User: The target is acyl carrier protein from Acidobacteriota.

Target sequence: MTAEAVLAGIAEVAREHLDWQGPIRREMLLVEDLELDSLRLFTLAAELENHFRIHLYEDEEGELSTVGDLVDLIRSKLGRA

Starting binder: PSPAERKRELDIAREELKDIIRAAEGSILFEPKQVNILRNFLRMLQDNMDDDPELASSIAVRAVMFADLVIEHRTRELAQ

Here is the predicted structure of the unmutated complex.
Amino acid sequence: MTAEAVLAGIAEVAREHLDWQGPIRREMLLVEDLELDSLRLFTLAAELENHFRIHLYEDEEGELSTVGDLVDLIRSKLGRA
Amino acid sequence: PSPAERKRELDIAREELKDIIRAAEGSILFEPKQVNILRNFLRMLQDNMDDDPELASSIAVRAVMFADLVIEHRTRELAQ
Repeated sequence: MTAEAVLAGIAEVAREHLDWQGPIRREMLLVEDLELDSLRLFTLAAELENHFRIHLYEDEEGELSTVGDLVDLIRSKLGRA
Repeated sequence: PSPAERKRELDIAREELKDIIRAAEGSILFEPKQVNILRNFLRMLQDNMDDDPELASSIAVRAVMFADLVIEHRTRELAQ
């Protein structure tokens, strides 16, 4: 799955479940630029797991800084056998 | 933990998550979409319990963490 397709999925989930109507770009900071508190960040992660049919561990979620980090993590999960 | 201990822990975790979902369905603290997230966690837990117990354990932990976060945030909002 391409990085652009993953980014589009992130944007869809953020719009649908977090009411985020602004831009979603790889360089954006998850907390500072998307204005995610702990509940909203956890909600985003949980909805992305369901959307992409992947699993994220809690320590992996804590290491994410940017949208691009999230894209890269999701792509790595989708590439697993 | 031994395979038997892990299975018992996962069985307990599965039943606990079912109870949490039932309570959440009757609670003003949870929105319908948040209850749906908990249901998705239960489905993923059940799907992985036999084939990937380590992943199933992680899913169970995250489901409880999510429910706790919802309760904490909603309780604070309603108190204001």

Model: All structures and outcomes here are predicted rather than measured, so real binding may differ.

User: Binder K33 grazes target H17, and F41 packs on target F42 and A46. How would K33E/F41I fare against the starting design?

Model: Likely worse, so the start remains the parent sequence. E33 hydrogen-bonds to target H17 but sits near the like-charged E47, while I41 makes no steady contact. Repulsion and lost ring packing could both contribute.

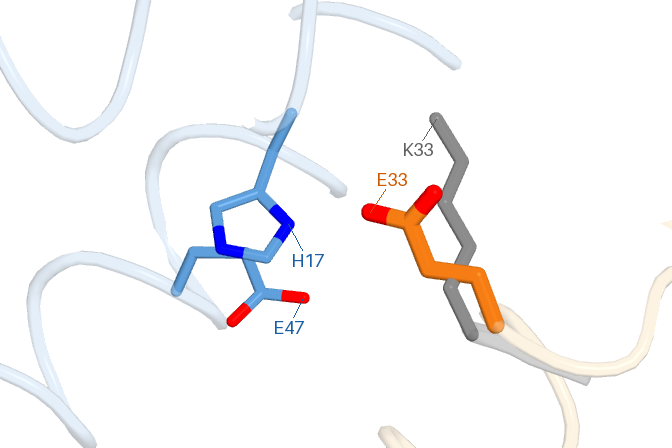
K33E near target H17 and E47, with the old side chain gray, the new one orange and target residues blue. In every panel, a dashed line is a polar contact in that particular model; the description keeps to bonds found in a majority of the models.

User: Binder F66 rests on target L39 and F42, and L69 on F42. Does F66T/L69Y improve binding?

Model: No, predicted binding declines. T66 keeps only target L39, Y69 spreads across S38, L39 and F42, and the binder shifts. Redistributing bulk may disturb the fit.

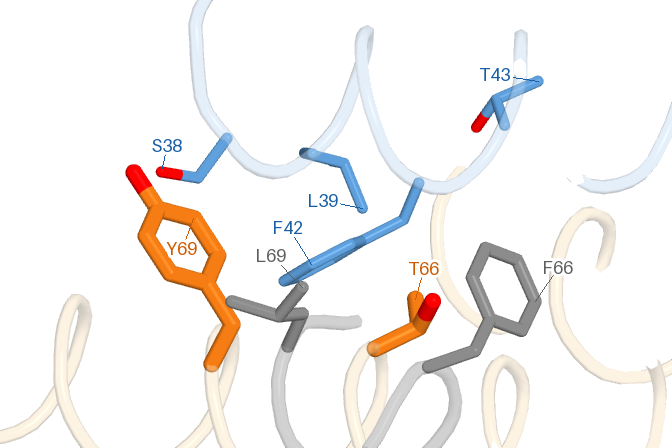
F66T/L69Y near target S38, L39 and F42.

User: Binder I37 touches target E47. R62 forms salt bridges with target E49 and E61, hydrogen-bonds to the L56 backbone and packs on F42 and L56 through E58. Does I37V/R62H reduce binding?

Model: Yes, it is predicted to. V37 still touches target E47, but H62 retains only F42. Histidine, short and mostly neutral, probably cannot bridge the glutamates.

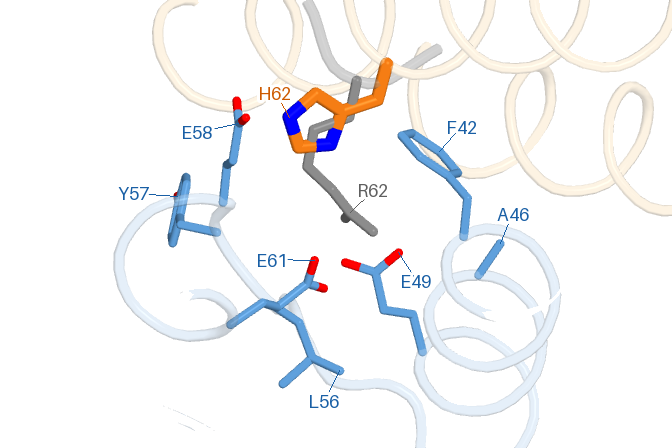
R62H near target F42, E49 and E61.

User: How would F41Y alone fare, changing the ring that lies on target F42 and A46?

Model: Likely better, and this variant becomes the parent sequence. Y41 keeps that packing and adds a hydrogen bond to target E49, while binder S58 and I59 gain contact with target H55. Either gain may help.

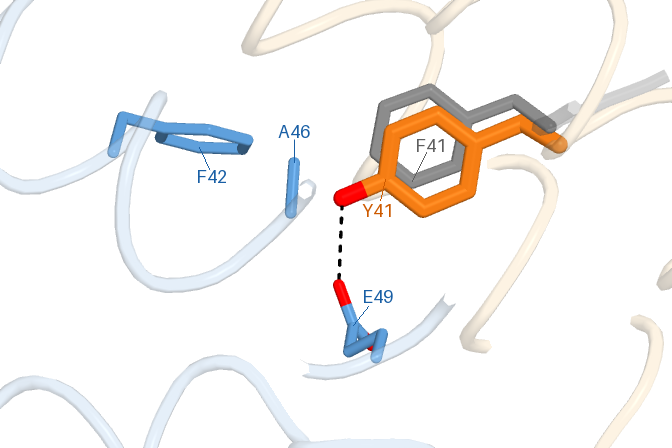
F41Y near target F42, A46 and E49.

User: Binder R43 hydrogen-bonds to target N50 near target R53, and M44 packs on target H55. Does R43S/M44K improve on the parent sequence?

Model: Yes, modelled binding improves, and both replacements carry forward. S43 makes no steady contact, and K44 takes over the bond to target N50. The pair may preserve that bond while easing repulsion from target R53.

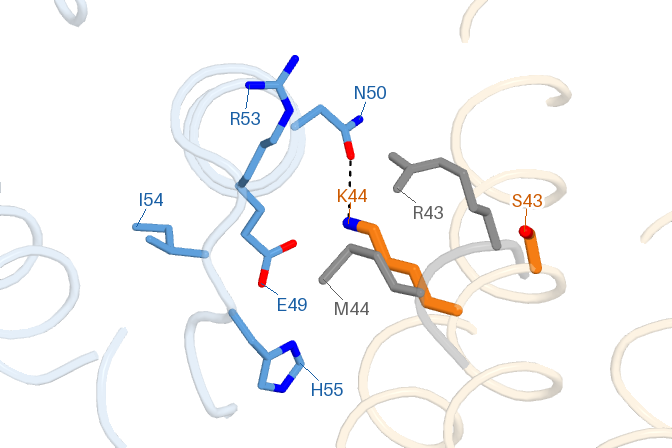
R43S/M44K near target N50, R53 and H55.

User: Binder Y41 contacts target F42, A46 and E49, and L55 lies against target H55. Does Y41R/L55K reduce binding?

Model: Yes, sharply in the prediction. R41 forms a salt bridge with target E49 but leaves F42 and A46, and K55 packs on target H55 and Y57. Binder K44 also loses target N50. The new charge pair apparently cannot offset these losses.

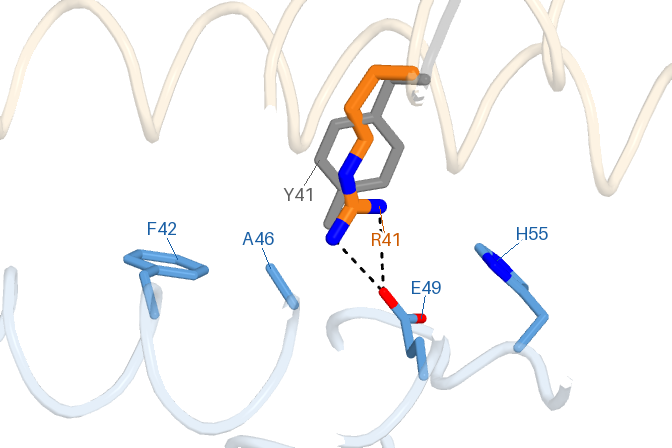
Y41R near target F42, A46 and E49.

User: Binder S58 hydrogen-bonds to target H55 and E58 and packs on H55 and Y57, while L69 covers target S38, L39 and F42. How would S58T/L69Q fare?

Model: Likely far worse. T58 keeps only target Y57, and Q69 hydrogen-bonds to S38 and touches F42 but leaves L39. Threonine's branch may spoil the hydroxyl's placement, and polar glutamine may suit the hydrophobic patch poorly.

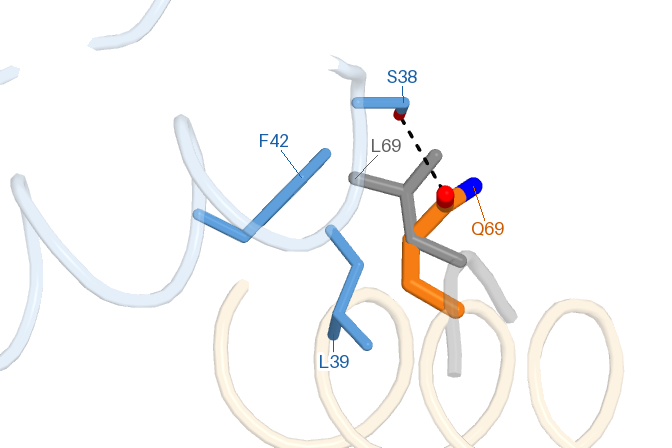
L69Q near target S38, L39 and F42.

User: Binder L55 touches target H55, and F66 touches target L39 and F42. Is binding improved with L55G/F66Y?

Model: No, it is expected to fall steeply. Y66 keeps both contacts, but G55 hardly reaches the target, and hydrogen bonds to target E49 and E58 disappear. Glycine removes packing and may loosen the helix, though its share is not isolated.

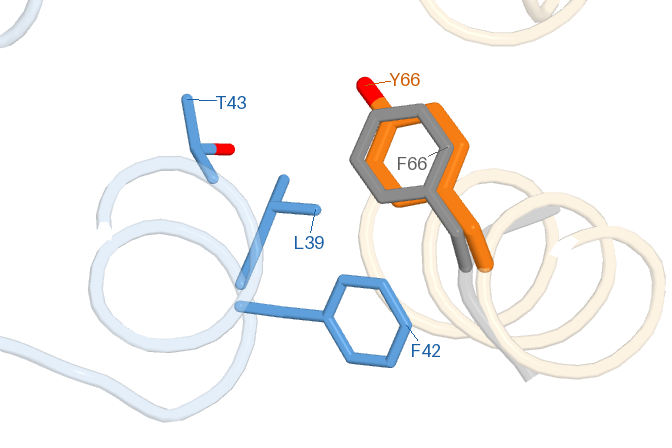
F66Y near target L39, F42 and T43.

User: Binder S58 bonds to target H55 and E58, and R62 to target E49, E61 and the L56 backbone. Does S58K/R62L weaken binding?

Model: Yes, the predicted loss is large. K58 finds no steady partner, and L62 only packs on target F42 and Y57. Binder K44 picks up target E49, but that seems a poor substitute for the polar network.

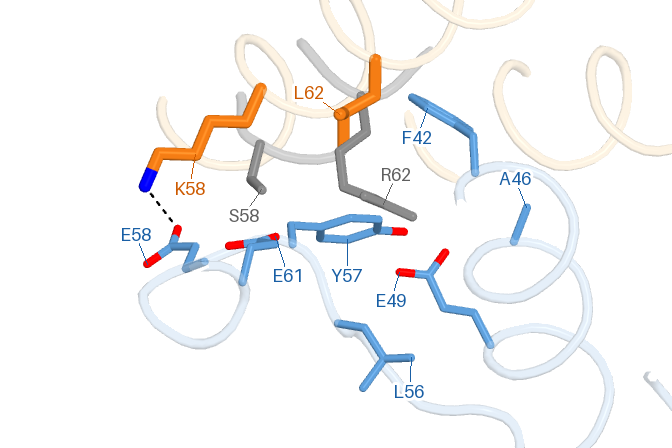
S58K/R62L near target E49, E58 and E61.

User: Binder D68 has no steady target contact. How would D68G compare?

Model: Likely on par, so the parent sequence stays. G68 makes no steady contact either, suggesting this position contributes little to the interface.

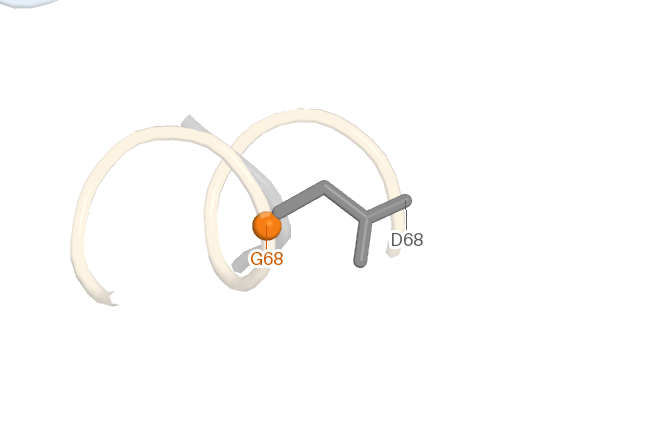
D68G, with no target residue close enough to draw.

User: Binder F66 packs on target L39 and F42, while H73 touches L39 and hydrogen-bonds to S38. Does F66N/H73E improve binding?

Model: No, predicted binding is about level, and neither replacement is kept. N66 still touches target F42, and E73 keeps L39 but loses the hydrogen bond and sits near the like-charged D37. The contacts do not explain this tolerance.

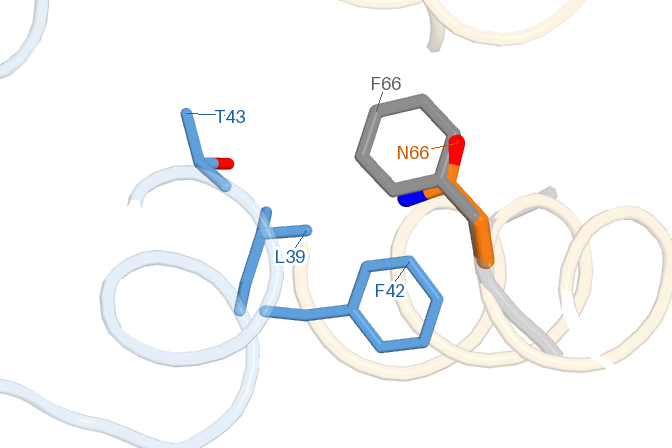
F66N near target L39, F42 and T43.

User: Binder R62 bridges target E49 and E61, and M65 lies on target F42 and E58. Does R62W/M65N reduce binding?

Model: Yes, heavily in the model. W62 packs on target F42, Y57 and E61 without salt bridges, N65 only brushes F42, and binder S58 loses its hydrogen bonds. Aromatic bulk apparently cannot make up for the lost charge and methionine packing.

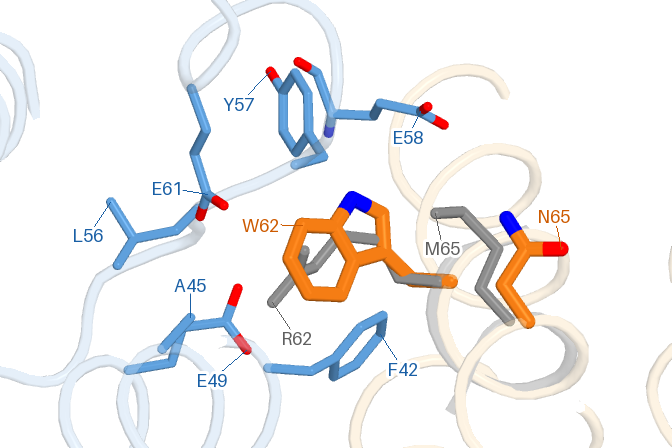
R62W/M65N near target F42, E49 and E61.

User: Binder Y41 sits on target F42 and A46 and bonds to E49. How would reverting it with Y41F fare?

Model: Likely on par, and Y41 stays. F41 keeps the packing without the hydrogen bond, while binder K33 and N40 gain contacts with target E16 and N50. In this background, the hydroxyl seems dispensable.

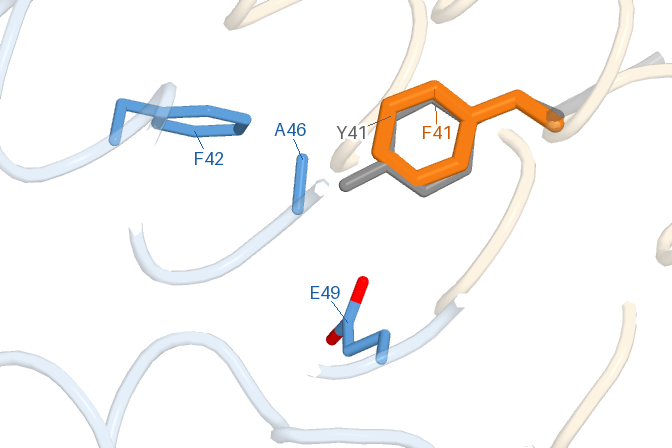
Y41F near target F42, A46 and E49.

User: Binder I59 touches target H55, while R62 pairs with target E49 and E61, bonds to the L56 backbone and packs on F42, L56 and Y57. Does I59M/R62K improve binding?

Model: Yes, predicted binding improves, making this the parent sequence. M59 still touches target H55. K62 keeps both salt bridges, the backbone bond and F42, so lysine evidently supplies the charge and reach. No added contact explains the gain, and neither replacement can be credited alone.

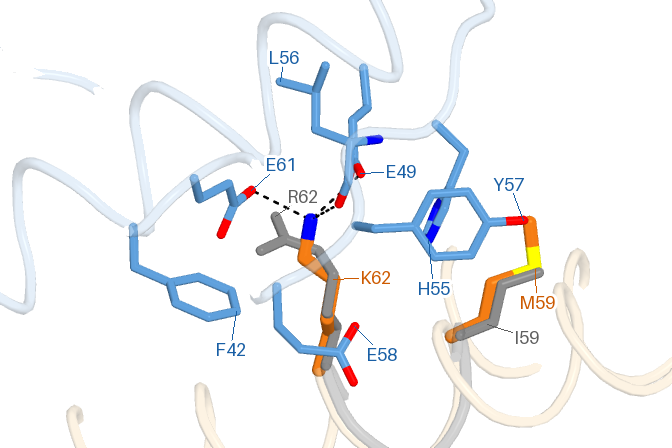
I59M/R62K near target E49, H55 and E61.

User: Binder K62 bridges target E49 and E61, and both it and M65 touch target F42. Does K62R/M65T reduce binding?

Model: Yes, a large drop is predicted. R62 keeps the polar network and adds packing on target H55 and L56, while T65 still touches F42. Since arginine served in earlier parent sequences, suspicion falls on threonine, which is shorter and less suited to helices, though the contacts do not settle it.

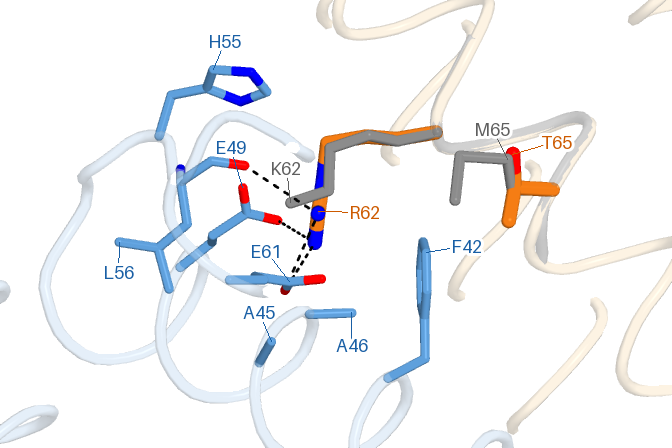
K62R/M65T near target F42, E49 and E61.

User: Binder N40 grazes target N50, and K62 holds target E49, E61 and the L56 backbone. How would N40T/K62I fare?

Model: Likely far worse. The binder cannot be placed reliably, so new contacts are unknown. Losing the charge at 62 is a plausible cause, although N40T may contribute.

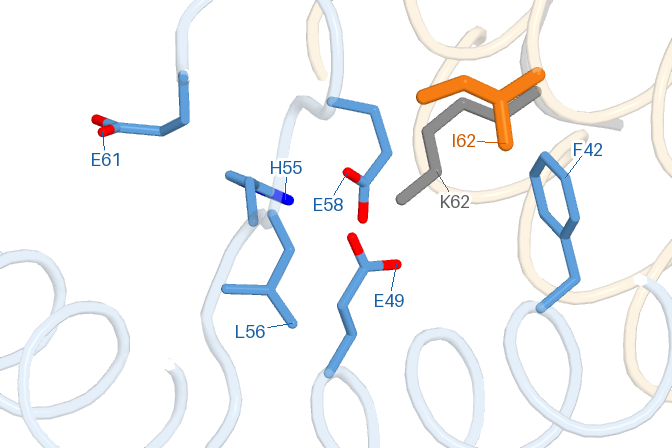
K62I near target E49, L56 and E61.

User: Which design is best overall, and what does this target want?

Model: The best carries F41Y/R43S/M44K/I59M/R62K. It has a confidently modelled interface and is predicted to bind far better than the start.

Final binder: PSPAERKRELDIAREELKDIIRAAEGSILFEPKQVNILRNYLSKLQDNMDDDPELASSMAVKAVMFADLVIEHRTRELAQ

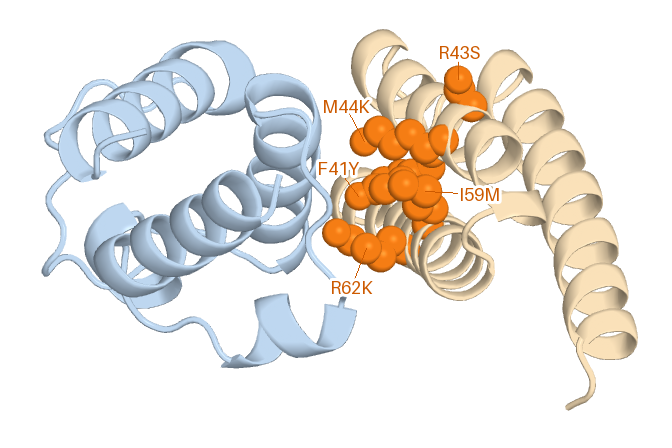
The final complex, with the target pale blue, the binder pale orange and side chains that differ from the start as orange spheres.

The predictions favor a long, positive side chain at binder position 62, reaching target E49, E61 and the L56 backbone. Around target F42, they favor an aromatic ring at binder 41, methionine at 65 and leucine at 69. Along target H55 to E58, they favor a small hydrogen-bonding serine at binder 58, flanked by hydrophobic residues at 55 and 59. Near target N50 and R53, they favor binder S43 paired with K44.

Binder position 68 tolerates glycine, and 66 and 73 tolerate at least one polar pair. The predictions disfavor removing the charge at 62 or the ring at 41, enlarging 58, and putting short polar residues at 65, though each of these lessons rests on paired replacements.